# Side-chain swaps in a minibinder against a hydrogenase maturation protease

This site on a Chloroflexota hydrogenase maturation protease posed a problem of mixed chemistry. Exposed leucines and phenylalanines lay among charged side chains and loop backbone, so a binder had to cover greasy surface without stranding polar groups.

The target sequence, possibly one domain of the protein, was: MKTLVLGLGNPLLCDDAVGLHTVRRLQPLLSGAADVEVDEDYRGGLRLMERLIGFDRAIIVDAICSGAAPGTVHRLSPDGIPTQHSASAHDANLRTALEFGRQAGAQLPADDRILLIGIEASDVLSFRESLTPEVQAAIPGAVRMILEELEAGRGKT

The starting design, an 87-residue helical minibinder, was: MSEKQEKYVKYVRGKLSNIMDEFFIEYIGSGDIEEVADEFERKAREFVEDFKKEINPEDAEELSDDFEELIEEDRELLYLYLEIYRR

Computed backbone of the complex, before any changes:
Amino acid sequence: MKTLVLGLGNPLLCDDAVGLHTVRRLQPLLSGAADVEVDEDYRGGLRLMERLIGFDRAIIVDAICSGAAPGTVHRLSPDGIPTQHSASAHDANLRTALEFGRQAGAQLPADDRILLIGIEASDVLSFRESLTPEVQAAIPGAVRMILEELEAGRGKT
Amino acid sequence: MSEKQEKYVKYVRGKLSNIMDEFFIEYIGSGDIEEVADEFERKAREFVEDFKKEINPEDAEELSDDFEELIEEDRELLYLYLEIYRR
């Protein structure tokens, strides 16, 4: 099984970078795992879909604005992506992009093999490089959740 | 290119990709792909010019060609996607 762990975000929009920070924490923990690739990206939609080609499974880490308390960590499938995204819509087009990629014959993970880890953001509009405190505090829990998911997935095909 | 300038390029690249995706979703199936690509370019350039006003003028000048290249890449990609995925 080949798994991609991908952090999404824009590094200059405050909490929008939380996915990037999360996977940077994961990188040293997974450096010896030949079945797991860890990466960062700044692009959603079609470009994101294309990044998933050739993987059996994907875990995507991104900021989410769903109305929950900042720092809440969500587990979502592509079907469960909230439709009310505001400034950080990286995931809003993913379901549609997957549909087009599959119609074109791309070898993409099945929906039940794509997991979104959404970290509830407080501020994705301010032009700054640091996270808000409550969002930064969520990262250790998100890291643990991802590691647990990777370990559970190794028992399945 | 400095570390700060690389972050500006990544920021613009991400924003342009989002704009491109919105155009694809909105206009897939349109009869005039060239017009869609031209409108994307106008919107993308509007964003880039606005962003250049928010960074120091020396960085804006030094990165102007990089930003133009990003616009051209995503315009070409949008055109290709609209052709490939046309029903």

Every structure and effect reported here came from a computer model of the interface, not from measurement. Each step altered the working design, the best one so far, and was compared with it. Swapped residues always belong to the binder.

## The first and third helices

Step 1 put tryptophan in place of both Lys7, in the first helix, and Tyr81, in the third. Predicted affinity fell, and the model could not place the binder reliably. Lys7 had formed a salt bridge with target Glu129, and Tyr81 a hydrogen bond with target Glu50. Losing either partnership, or adding bulk, may have been responsible.

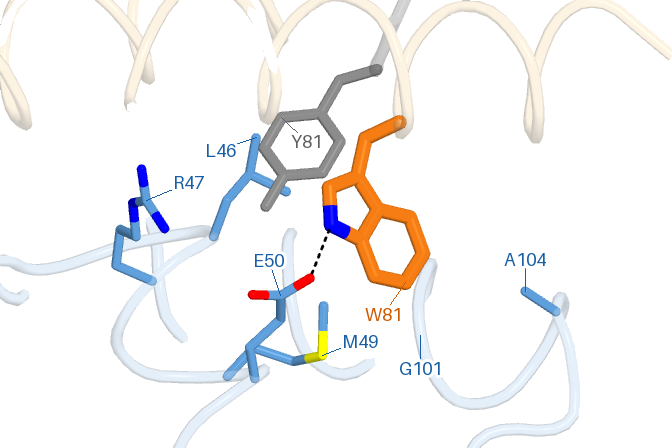
Tryptophan in place of Tyr81 near target Leu46, Met49 and Glu50, with the old side chain gray, the new one orange and target residues blue. Throughout, dashed lines are the polar contacts of just the one model drawn; only those that persist from model to model count as bonds in the text.

In step 2, leucine in place of Lys15 and aspartate in place of Ser17, both in the first helix, lowered predicted affinity. Lys15 had only grazed the target, and leucine made no lasting contact. Asp17 lay against target Arg43 as serine had, but formed no salt bridge despite its opposite charge. The contacts offered no clear explanation.

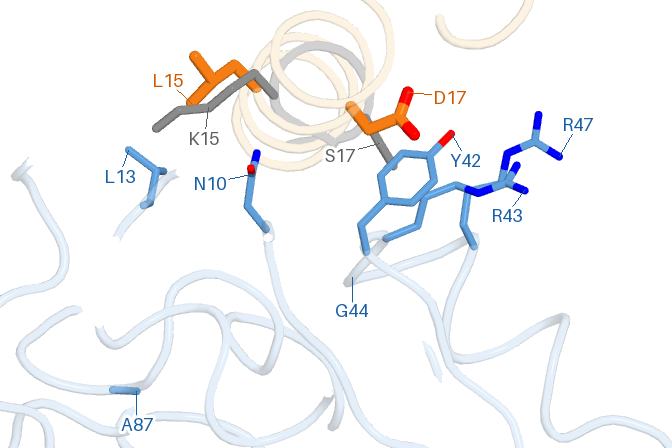
Leucine in place of Lys15 and aspartate in place of Ser17, with target Asn10, Leu13 and Arg43.

Step 3 placed phenylalanine in place of Tyr85, near the end of the third helix, and predicted affinity rose sharply. The ring kept its contacts with target Phe100 and Ala104 and added Gln103. Elsewhere, binder Ser17 and Glu73 gained backbone-involving hydrogen bonds with target Gly44 and Arg47, respectively. Since the swap removed only a hydroxyl, this largely nonpolar patch probably suited a side chain with no polar group to satisfy. Phe85 entered the working design.

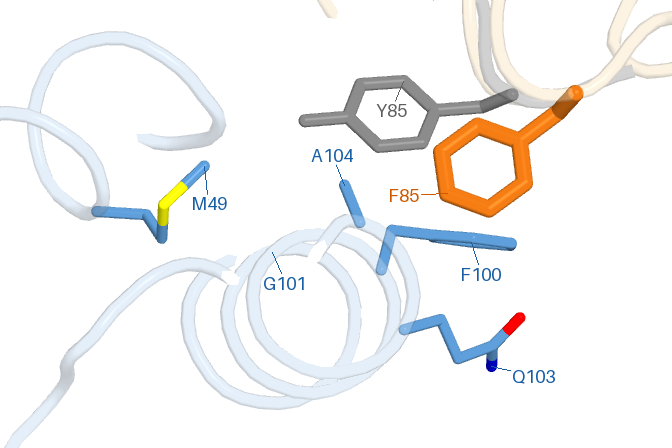
Phenylalanine in place of Tyr85, with target Phe100, Gln103 and Ala104.

## Around target Tyr42, Leu46 and Arg47

Step 4 combined histidine in place of Asp21, in the first helix, with tryptophan in place of Leu77, in the third. Predicted affinity held roughly level, so neither was kept. Like aspartate, histidine hydrogen-bonded to the backbone of target Leu46; it lost the bond to Gly45 but reached Asn93 and Ala97. Tryptophan covered target Arg47 and Glu50 as leucine had. Both positions apparently had room for a ring, though opposing effects could have cancelled.

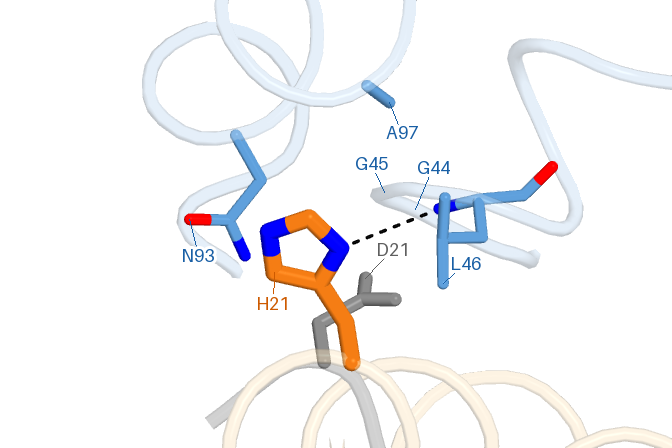
Histidine in place of Asp21, with target Gly45, Leu46, Asn93 and Ala97.

With isoleucine in place of Tyr8 and phenylalanine in place of Met20, both in the first helix, step 5 brought a steep fall in predicted affinity. No dependable binding arrangement emerged. Tyr8 had rested on target Leu12, and Met20 on target Leu46. Isoleucine may have covered too little, or a rigid ring may have fitted less readily than flexible methionine.

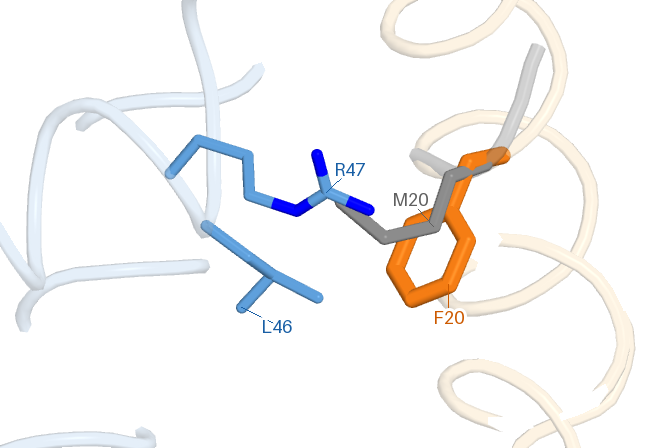
Phenylalanine in place of Met20, with target Leu46 and Arg47.

Step 6 tested isoleucine in place of Lys10, in the first helix, and predicted affinity fell heavily. Isoleucine still touched target Pro11 and Tyr42, and it removed a positive charge near target Arg24, so local contacts did not explain the result. Farther away, the hydrogen bonds that binder Ser17 and Glu73 had gained in step 3 disappeared, suggesting that the binder had shifted.

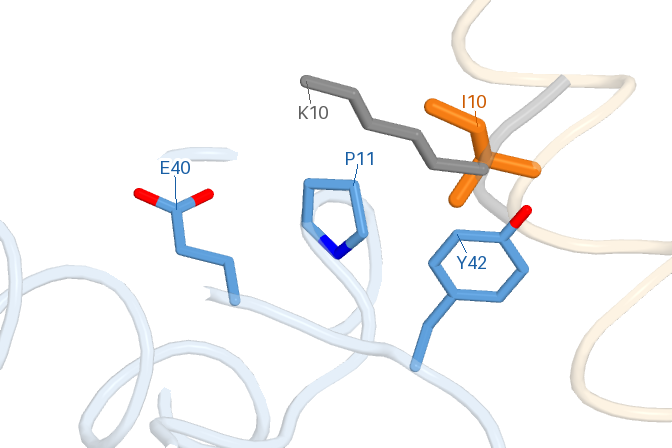
Isoleucine in place of Lys10, with target Pro11, Glu40 and Tyr42.

Arginine in place of Leu77, in step 7, left predicted affinity essentially unchanged and was not retained. It formed a salt bridge with target Glu50 but also brought its charge close to target Arg47, and the Ser17 and Glu73 hydrogen bonds were lost. Between two opposite charges, attraction and repulsion may have roughly balanced.

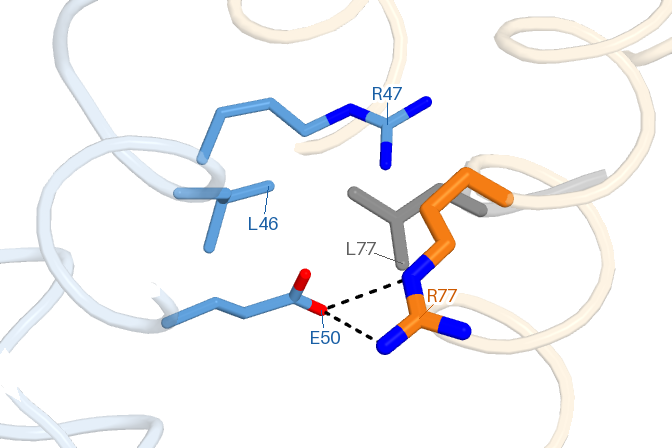
Arginine in place of Leu77, with target Leu46, Arg47 and Glu50.

## The salt bridges

Step 8 introduced arginine in place of Lys7 and asparagine in place of Asp74, in the third helix. A large fall in predicted affinity followed. Arginine preserved the salt bridge to target Glu129 and the contacts with Pro11 and Leu12. Neutral asparagine, however, gave up the bridge to target Arg47 and no longer engaged the target. That loss was the likelier cause, although this step did not separate the swaps.

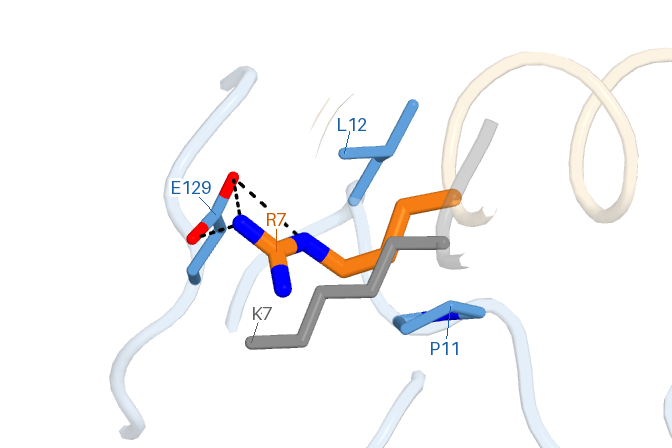
Arginine in place of Lys7, with target Pro11, Leu12 and Glu129.

## Target Phe100 and its surroundings

Step 9 paired leucine in place of Ile28, in the loop after the first helix, with isoleucine in place of Tyr81. Predicted affinity dropped steeply. Leucine lost the contact that Ile28 had made with target Phe100. Tyr81 had spanned target Leu46, Met49 and Glu50, hydrogen-bonding to the last, whereas the shorter, nonpolar isoleucine reached only Leu46. Either loss could have mattered.

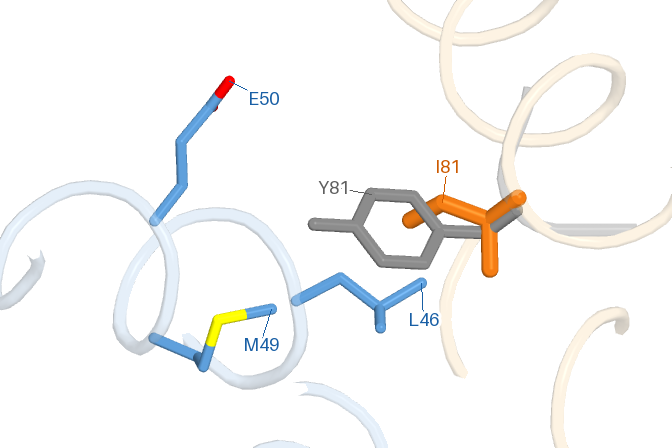
Isoleucine in place of Tyr81, with target Leu46, Met49 and Glu50.

In step 10, threonine in place of Ile28 was enough to send predicted affinity sharply down. Threonine is branched like isoleucine but smaller and polar, and it too lost hold of target Phe100. Binder Tyr81 and Ile84 picked up contacts with that ring without making up the deficit. Taken with the leucine variant, this suggested that isoleucine's reach and shape both helped here.

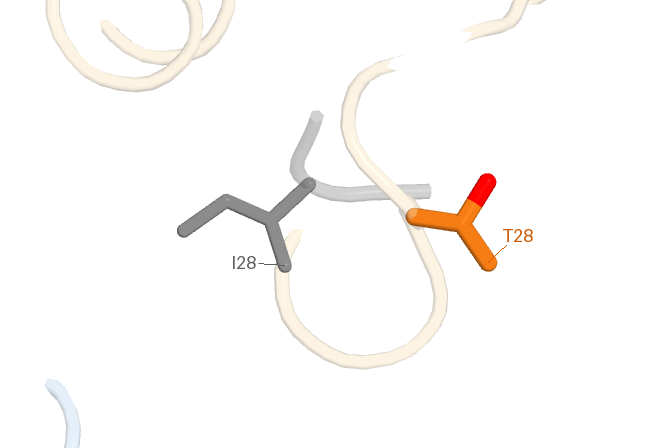
Threonine in place of Ile28, with the old binder overlaid on the new pose and no target residue near enough to draw.

Step 11 set tryptophan in place of both Phe24, in the first helix, and Asp74. Predicted affinity fell a long way, and the binder's position became uncertain. Phe24 had bridged target Leu46 and Phe100, where a larger ring may not have fitted. Tryptophan at 74 also removed the charge that paired with target Arg47, so the fall could not be assigned to one swap.

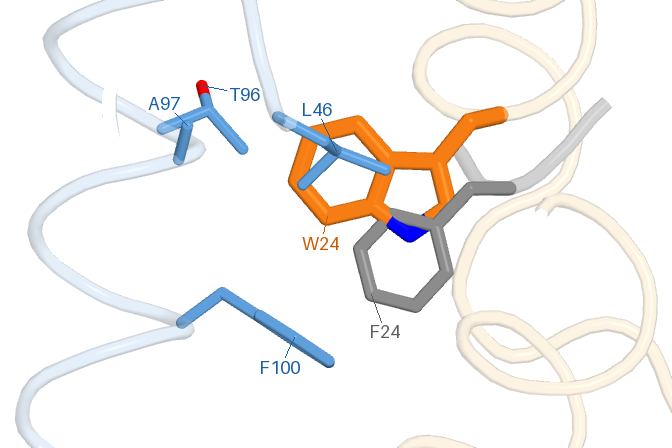
Tryptophan in place of Phe24, with target Leu46, Thr96, Ala97 and Phe100.

Leucine in place of Phe85, in step 12, reduced predicted affinity. The smaller side chain still met target Phe100 and Gln103 but no longer reached Ala104. Thinner coverage of the patch may have carried a cost in this design.

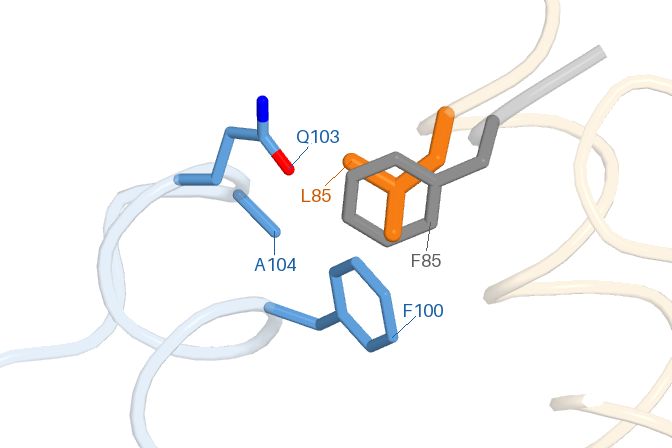
Leucine in place of Phe85, with target Phe100, Gln103 and Ala104.

## Target Arg43, Phe100 and Arg47

Step 13 brought glutamate in place of Arg13, in the first helix, and lysine in place of Glu54, in the second. Predicted affinity rose. Arg13 had held a positive charge beside target Arg43; glutamate kept the contact without the repulsion, although no salt bridge formed. Position 54 had no stable contact with the target before or after. Charge relief at 13 was therefore the more plausible cause, but it was not isolated. Both swaps joined the working design.

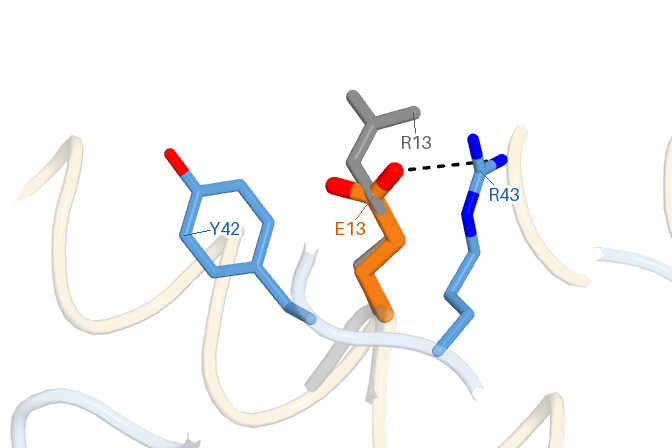
Glutamate in place of Arg13, with target Tyr42 and Arg43.

Step 14 repeated leucine in place of Phe85 in the updated working design, and predicted affinity stayed about the same. Leucine now touched only target Phe100, a ring that binder Tyr81 also reached and Ile28 left. The contacts did not explain why this swap was tolerated here and not in step 12. Phe85 remained, though its advantage over leucine evidently varied with context.

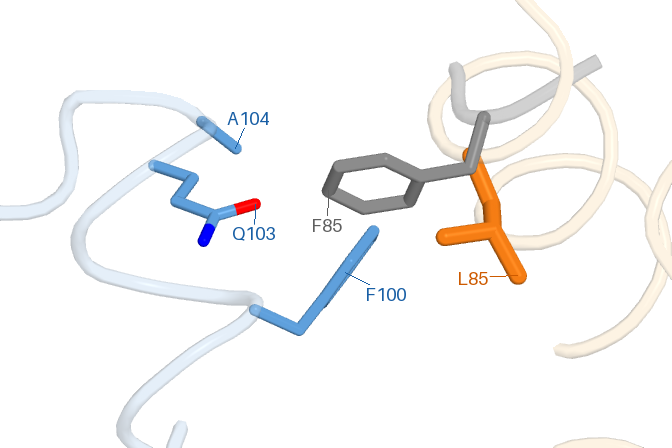
Leucine in place of Phe85, shown with target Phe100, Gln103 and Ala104.

In step 15, leucine in place of Asp74 caused a large fall in predicted affinity. The salt bridge to target Arg47 gave way to a glancing contact, and the Ser17 and Glu73 hydrogen bonds vanished. Binder Glu13 paired with Arg47 instead, without rescuing the design. This single swap, in line with the asparagine and tryptophan variants, pointed to the importance of a negative charge at 74.

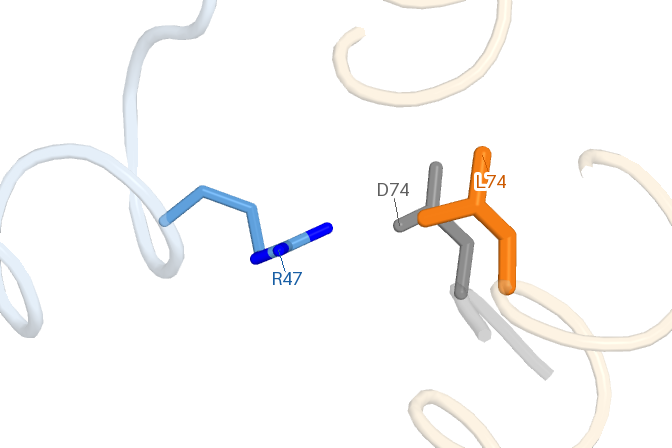
Leucine in place of Asp74, with target Arg47.

## The whole interface

The best design came from step 13 and carried Glu13, Lys54 and Phe85. Its predicted affinity was far above that of the starting design, and its interface was modelled with confidence.

Its sequence was: MSEKQEKYVKYVEGKLSNIMDEFFIEYIGSGDIEEVADEFERKAREFVEDFKKKINPEDAEELSDDFEELIEEDRELLYLYLEIFRR

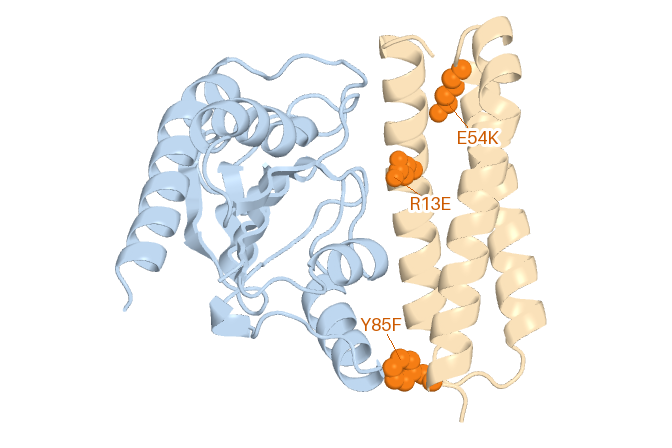
The final complex, with the target pale blue, the binder pale orange and the side chains changed from the start as orange spheres.

The predictions favored nonpolar cover for target Leu46, Phe100 and Ala104, supplied by binder Met20, Phe24, Ile28 and Phe85. Single swaps supported isoleucine over threonine at 28 and phenylalanine over tyrosine at 85, where leucine was at best level. Binder Tyr8 and Tyr11 covered the target loop around Leu12, though neither was tested alone.

Among polar positions, the predictions most clearly favored binder Asp74 opposite target Arg47, and lysine over isoleucine at 10. With less certainty, they favored glutamate at 13 beside target Arg43, a positive residue at 7 for target Glu129, and tyrosine at 81 to combine packing with a hydrogen bond to target Glu50. Position 77 tolerated varied chemistry, as 21 may have.

The changes to avoid, by these predictions, were removing the charge at 74, shrinking the side chain at 28 and, more tentatively, forcing larger rings against target Leu46.